# Nanobody substitutions at the interface with an alphaproteobacterial major exported protein

The nanobody covers a patch of strands and adjoining loops, beside a short stretch of helix, on the major exported protein of Alphaproteobacteria. This surface mixes exposed valine, leucine and proline with lysine, asparagine and aspartate.

Target sequence: MAVSVFMKLDGIEGESTDEKHKNEIKLNSCSFSAHNSSAYNNSSKTVSKGQAMMADIAFTKEADKTSVALFKACASGKVIPKAKISFQTNVGDDKKIDFLVYELDNVVVNNYNFSAAHDADESGSLTYAKIRQVYDQRDEKGTSTGKVEGFFDVLLNKAG

Starting nanobody: AVQLQASGGGFVQPGGSLRLSCAASGFTVSEYIIGWFRQAPGKEREFVSAILGPEGTTYYADSVKGRFTISRDNSKNTVYLQMNSLRAEDTATYYCARLRLGRLSELGGVFSGPVWGQGTQVTVSS

Backbone model:
């Protein structure tokens, strides 16, 4: 099953020609992780509440017209109001759907890396104030049978 | 140079109100995350409220939600904290800062910035 990954950043247009993701940024890879930790603090003799630890969203891409904008966004640390990362696959009858979507609020590009060898590759990462995940369940015919979603608000340390 | 100046503290009776100001220079407040923090004697600095980015999304610590309101005036490049229904436990030095979110989930308690404003003392006493 082939998966295409598209990233939309407010104010930064990429080169995608995909029908549903025109002018978005085509990614080669995208990764996300989360974990929870609790710590005993010997100095205060307390056990801290477990805090969710949301990794930055890491991505890789080929260099395109967004390279300069991503570098500038990283260097300035300016807040990008919204970002969206869509995971697209084929369903029956050559129809394409987004089966998983991350919606991000108040995003900062906190890393940008450029590496030129035989290819011009880039990588970077995003921090965010809130992340929402939406998974679109499909039957054997590719028809949506419902959506499952959740969110995490980083500043409030709250999930739902 | 990037600078933040907090002001508007003072002495107030329980139930009273104050408005703190955080005037910024060297950058546009609406493009960043501006937060208010407070520190009482013998305690760690704690998050109070923040206003985020161009859309102005607001956040509040549970201890102040419903009593404090963060806002900003982009024409004056200034962020405000309206504090109502003040209580003795609100007594602290209040700081504003430009925040940069860290790499991981500790952001609920984590803040950083190249510049902190000087603190302004708020004392709530009968």
């Amino acid at each position: 099953m082939a998966v295409s990954v598209f990233m939309k950043l407010d104010g930064i247009e990429g080169e995608s020609t995909d029908e549903k993701h025109k002018n978005e940024i085509k990614l080669n890879s995208c990764s996300f992780s989360a974990h929870n930790s609790s710590a005993y603090n010997n100095s205060s003799k307390t056990v801290s509440k477990g805090q969710a630890m949301m990794a930055d969203i890491a991505f890789t891409k080929e260099a395109d017209k967004t390279s300069v904008a991503l570098f500038k966004a990283c260097a300035s640390g300016k807040v990008i109001p919204k970002a969206k990362i869509s995971f697209q696959t084929n369903v029956g009858d050559d129809k394409k759907i987004d089966f998983l979507v991350y919606e991000l609020d108040n995003v900062v590009v906190n890393n940008y890396n450029f590496s030129a060898a035989h290819d011009a590759d880039e990588s970077g990462s995003l921090t965010y104030a809130k992340i929402r995940q939406v998974y679109d369940q499909r039957d054997e015919k590719g028809t949506s049978t419902g959506k499952v979603e959740g969110f995490f608000d980083v500043l409030l340390n709250k999930a739902g | 140079a990037v600078q933040l100046q907090a002001s508007g503290g003072g002495f107030v009776q329980p139930g009273g109100s104050l408005r703190l100001s955080c005037a910024a220079s060297g950058f546009t407040v609406s493009e960043y995350i501006i937060g208010w923090f407070r520190q009482a004697p013998g305690k760690e600095r704690e998050f109070v409220s923040a206003i985020l980015g161009p859309e102005g999304t607001t956040y509040y610590a549970d201890s102040v939600k419903g009593r404090f309101t963060i806002s900003r005036d982009n024409s004056k490049n200034t962020v405000y904290l309206q504090m109502n229904s003040l209580r003795a436990e609100d007594t602290a030095t209040y700081y504003c800062a430009r925040l940069r979110l860290g790499r991981l989930s500790e952001l609920g308690g984590v803040f950083s910035g190249p510049v902190w404003g000087q603190g302004t003392q708020v004392t709530v006493s009968s």

At the start, CDR1 lies along target G77 to V79, CDR2 reaches from target P81 across N106 to L155, and CDR3 meets the regions around target A55 and T127. Numbering is sequential along each chain and follows no antibody scheme. Residues belong to the nanobody unless marked as the target's. All structures and binding effects here are computed, not measured. Each trial modifies the template, meaning the best design so far, and is compared with it.

## Trial 1: L104->H

L104->H is predicted to weaken binding greatly. This CDR3 leucine rests against target A55, whereas the variant has no reliable placement. The more polar histidine may be a poor replacement in that nonpolar contact.

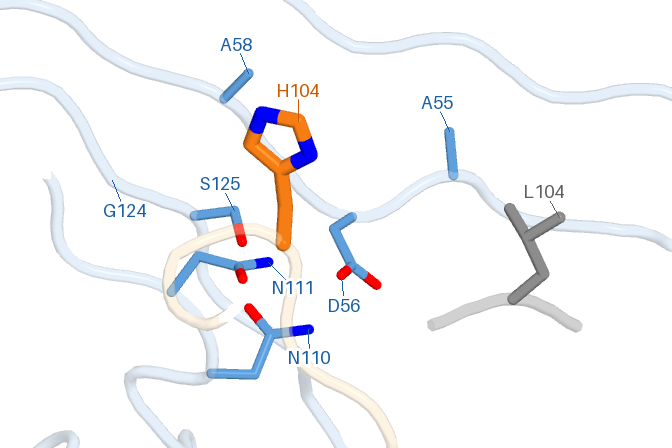
L104->H on the earlier pose near target A55 and D56, with the old side chain gray, the new one orange and target residues blue. Each close-up shows one of several predicted models, with close polar atoms joined by dashes; the text follows the consensus of the predictions, so the two can differ.

## Trial 2: L52->N/R103->N

The L52->N/R103->N variant is predicted to bind far worse. In the template, CDR2's L52 lies against target N106 and L155, while CDR3's R103 only grazes target D56, N110 and T127. No convincing complex emerges, and neither substitution can be blamed alone.

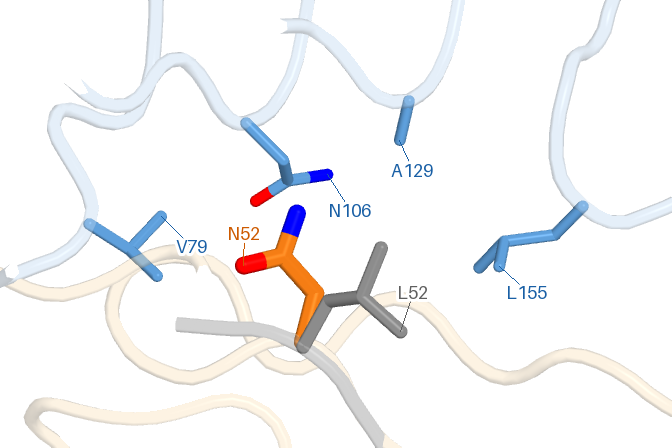
L52->N on the earlier pose, near target N106 and L155.

## Trial 3: L52->N/R100->L

L52->N/R100->L is expected to hurt badly. R100 in CDR3 sits lightly on target C74, G77 and N110, and the variant's binding position is uncertain. Sharing L52->N with the previous trial casts suspicion on a polar residue there, without isolating it.

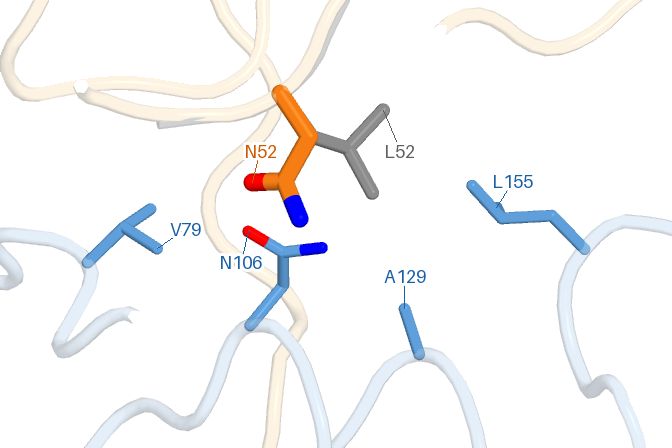
L52->N on the earlier pose, among target V79, N106, A129 and L155.

## Trial 4: S105->M

S105->M is predicted to be neutral and is not kept. The CDR3 serine has a backbone hydrogen bond with target M54, while methionine merely brushes target L155. That bond appears dispensable.

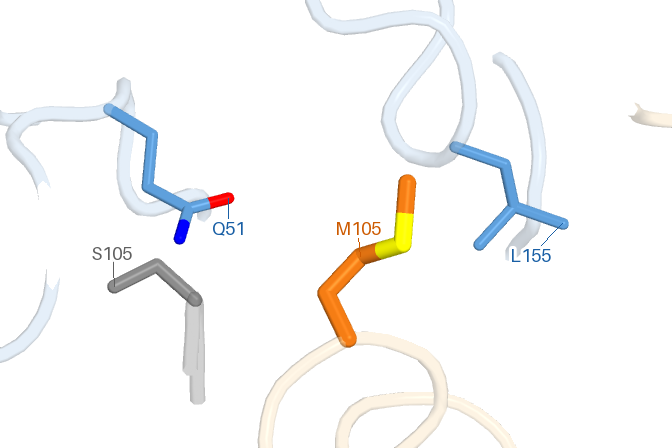
S105->M near target Q51 and L155, with the old binder laid onto the new pose.

## Trial 5: T57->H

T57->H is predicted to be strongly deleterious. The CDR2 threonine hydrogen-bonds to target N106, and the variant cannot be placed with confidence. A bulky ring probably cannot reproduce the geometry of the small polar residue.

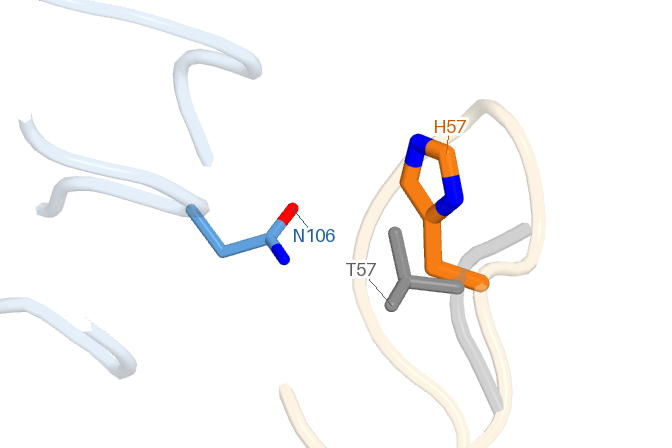
T57->H beside target N106.

## Trial 6: E31->K

With E31->K, the nanobody is predicted to bind much worse. E31 in CDR1 forms a salt bridge with target K78 and a backbone hydrogen bond with target V79. The variant has no dependable pose, plausibly because two positive side chains would now face each other.

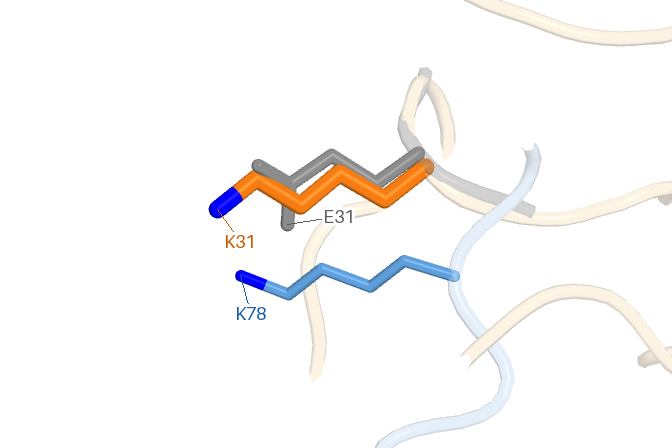
E31->K on the earlier pose, beside target K78.

## Trial 7: E55->L

E55->L is predicted to strengthen binding and enters the template. The CDR2 glutamate touches target P81 and forms a salt bridge with target K82, but also lies near the like charge of target D10. Leucine nestles against target P81 and K82, and L101 gains contact with target V108. Removing the repulsion and adding nonpolar surface seem to outweigh the lost salt bridge.

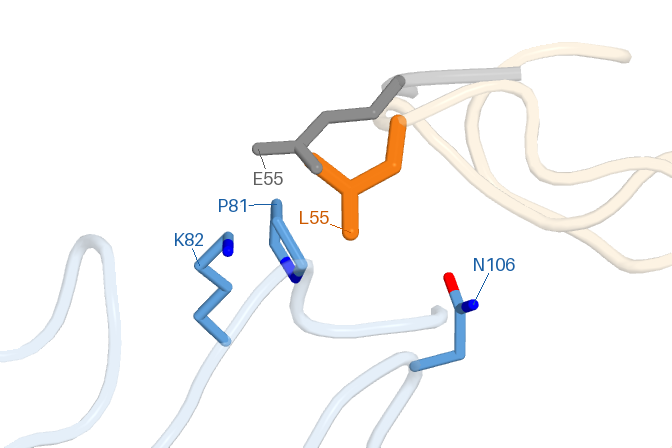
E55->L near target P81, K82 and N106.

## Trial 8: L52->I

L52->I is expected to make little difference, so leucine stays. Isoleucine retains contact with target N106 but not target L155. Elsewhere, R103 gains a hydrogen bond to target Q51 and L104 a backbone bond to target L155. A hydrophobic residue of equal size appears acceptable here.

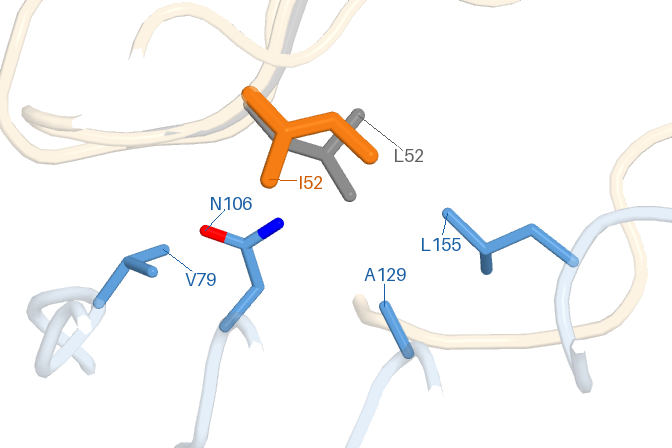
L52->I near target V79, N106 and L155.

## Trial 9: G53->F

G53->F is predicted to weaken binding sharply. This CDR2 glycine skims target V79, and phenylalanine leaves the complex poorly defined. There is probably no room for a large side chain.

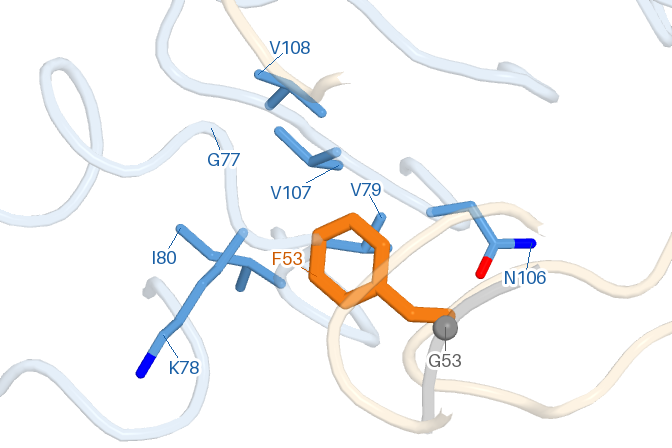
G53->F on the earlier pose, near target V79, N106 and V108.

## Trial 10: G102->S

G102->S is expected to help and is carried forward. Like glycine, the CDR3 serine only grazes target T127, now brushing target N110 too. The larger change is at R100, which gains hydrogen bonds to the backbone of target C74 and V109 and settles against target V108 as L101 leaves it. Serine may act indirectly, favoring a loop shape that positions the arginine.

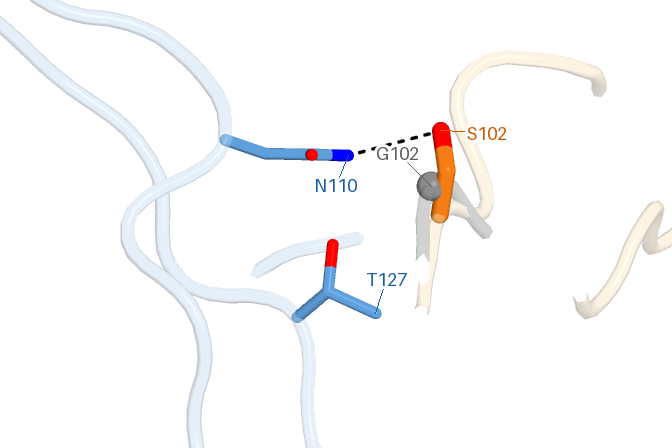
G102->S near target N110 and T127.

## Trial 11: I34->V/R103->L

Together, I34->V/R103->L are predicted to be deleterious. Position 34 in CDR1 has no lasting target contact with either residue. L103 sits more closely than arginine did, against target D56, T127, Y128 and V154, but R100 loses its newly gained interactions. That loss may outweigh the added packing, though either substitution could cause it.

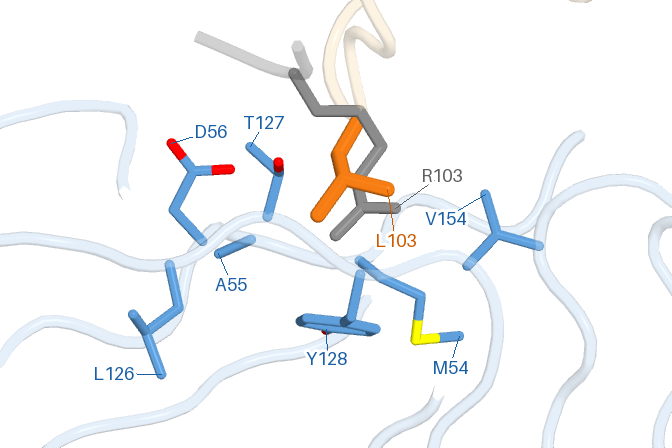
R103->L near target D56, T127, Y128 and V154.

## Trial 12: R103->L/L104->H

The R103->L/L104->H variant is predicted to bind about as well as the template, which is retained. L103 rests on target M54 and A55, and H104 makes no persistent contact. In this template L104 only skims target D56, which may explain why histidine is tolerated here, unlike in trial 1. Compensation by L103 is also possible.

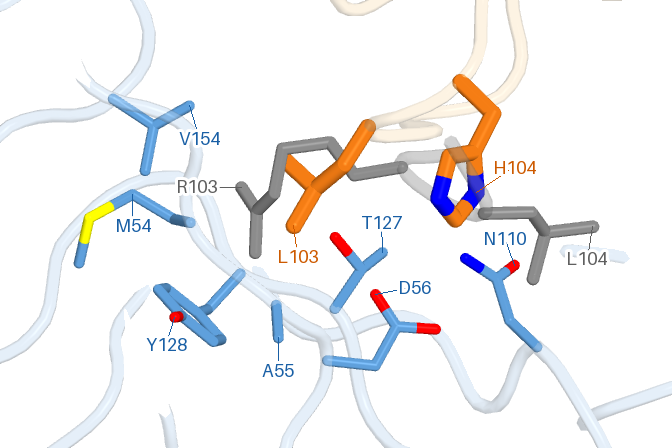
R103->L/L104->H near target M54, A55 and D56.

## Trial 13: V110->P/G113->N

V110->P/G113->N is predicted to be highly beneficial, and both CDR3 substitutions join the template. Valine contacts target L155, whereas proline covers target V154 as well. Position 113 has no steady contact before or after. Meanwhile, L101 regains target V108, R103 meets target A55, and Y59 loses its hydrogen bond to target D153. Proline may stiffen the loop while extending hydrophobic contact, but the two contributions cannot be separated.

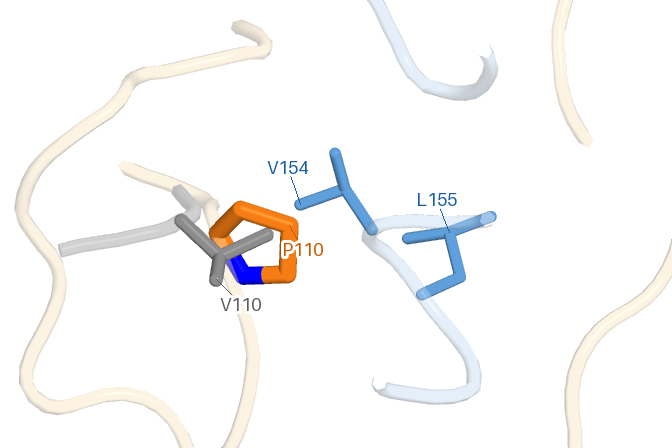
V110->P beside target V154 and L155.

## Trial 14: G53->L/R100->F

G53->L/R100->F is expected to hurt severely. The variant has no trustworthy placement. Phenylalanine cannot supply the arginine side chain's hydrogen bonding around target C74, V109 and N110, and leucine may crowd the space near target V79. Either could account for the result.

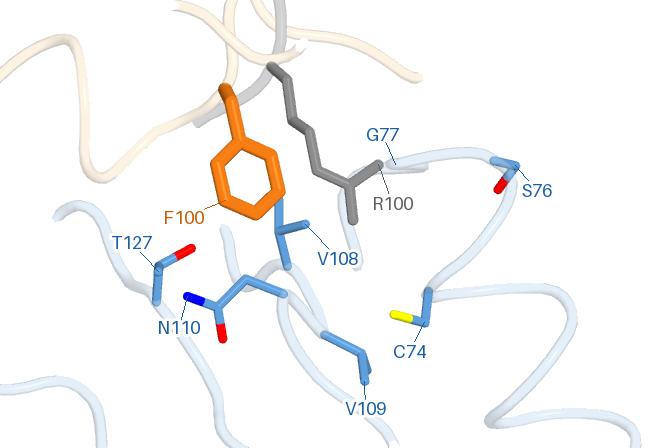
R100->F near target C74, V108, V109 and N110.

## Trial 15: Y59->L

Y59->L is predicted to leave binding about unchanged and is not adopted. The CDR2 tyrosine lies against target L155 and L156 and hydrogen-bonds to the backbone of the former. Leucine keeps only the packing with target L155, which may be the more important part.

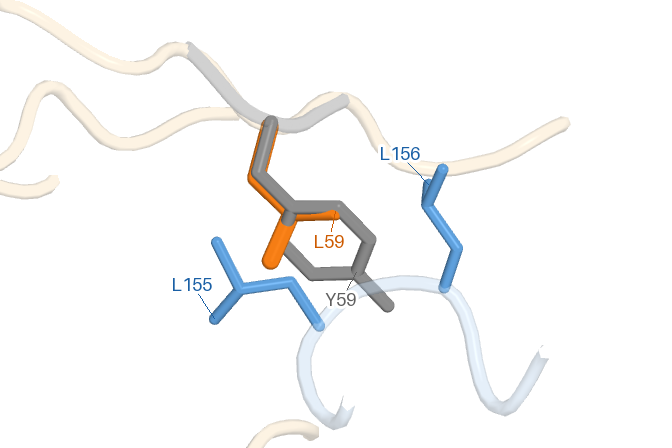
Y59->L beside target L155 and L156.

## Trial 16: Y32->G/L52->T

With Y32->G/L52->T, the design is predicted to bind far worse. Y32 in CDR1 covers target G77 and K78, and L52 meets target N106 and L155. Both replacements are smaller, and no credible pose remains. Lost packing at either site could be responsible.

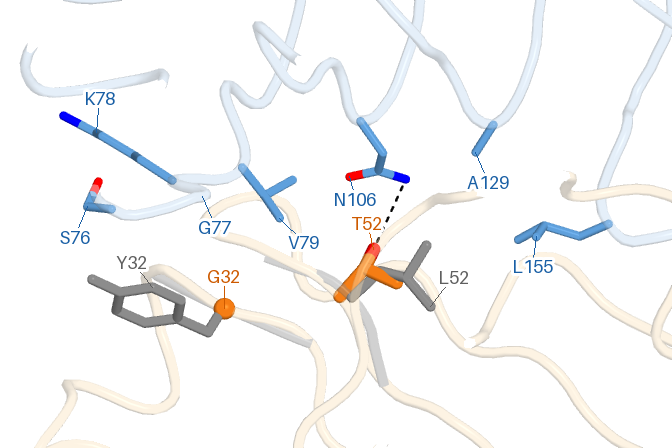
Y32->G/L52->T near target G77, K78, N106 and L155.

## Trial 17: E31->S

E31->S is predicted to be neutral, and the template keeps glutamate. Serine gives up the salt bridge but still touches target K78 and preserves the backbone bond to target V79. Read alongside trial 6, this suggests that avoiding a positive charge matters more than supplying a negative one.

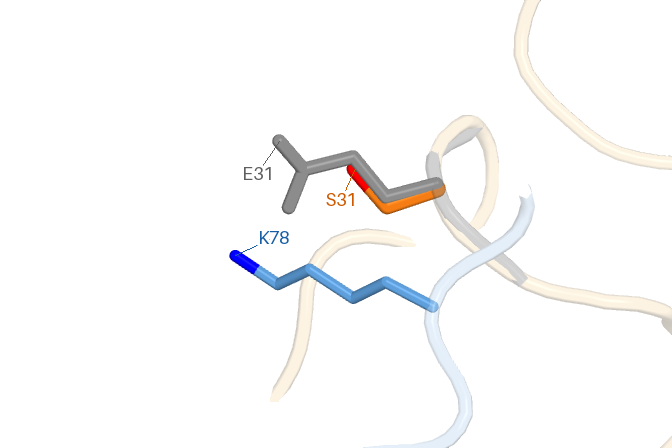
E31->S beside target K78.

## Trial 18: R103->Q

R103->Q is predicted to weaken binding greatly. Arginine lies against target A55 and D56, while glutamine holds no stable contact and the nanobody shifts. R100 loses its hold on target C74, V108 and V109. A restored bond from Y59 to target D153 and contact between L104 and target L155 apparently do not compensate. In this template, R103 may help seat CDR3.

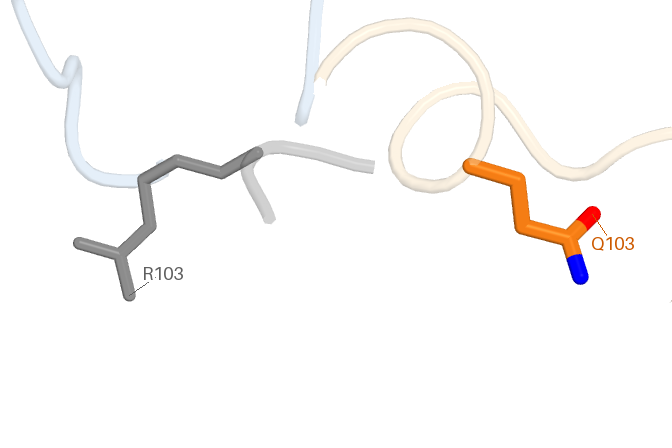
R103->Q, with the old binder laid onto the new pose.

## The design with E55->L/G102->S/V110->P/G113->N

The best design overall is the template from trial 13. It has a confidently modelled interface and is predicted to bind far better than the starting nanobody.

Final sequence: AVQLQASGGGFVQPGGSLRLSCAASGFTVSEYIIGWFRQAPGKEREFVSAILGPLGTTYYADSVKGRFTISRDNSKNTVYLQMNSLRAEDTATYYCARLRLSRLSELGGPFSNPVWGQGTQVTVSS

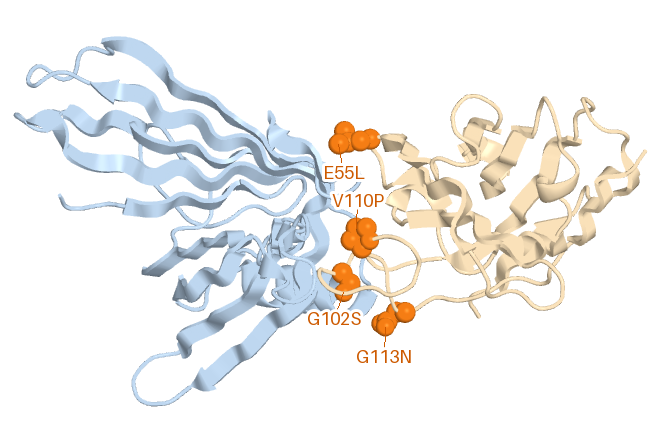
The whole final complex, with the target pale blue, the nanobody pale orange and the side chains that differ from the start as orange spheres.

## What this target wants from a binder

The predictions favor nonpolar side chains in CDR2: leucine or isoleucine at 52 beside target N106, and leucine over glutamate at 55 against target P81 and K82. They also favor keeping G53 small and T57 available to hydrogen-bond with target N106. Position 59 accepts tyrosine or leucine against target L155. In CDR1, Y32 and I33 cover target G77 to V79, and either glutamate or serine at 31 maintains the backbone bond.

In CDR3, the favored arrangement has R100 bonded to the backbone of target C74 and V109, apparently supported by S102 and R103, with L101 against target V108, T127 and Y128. P110, introduced together with N113, joins F111 on the hydrophobic patch around target L155.

The predictions argue against lysine at 31, bulk at 53, histidine at 57, glutamine at 103 and changes that dislodge R100. Small polar residues at 52 also look unfavorable, although that evidence comes only from paired substitutions.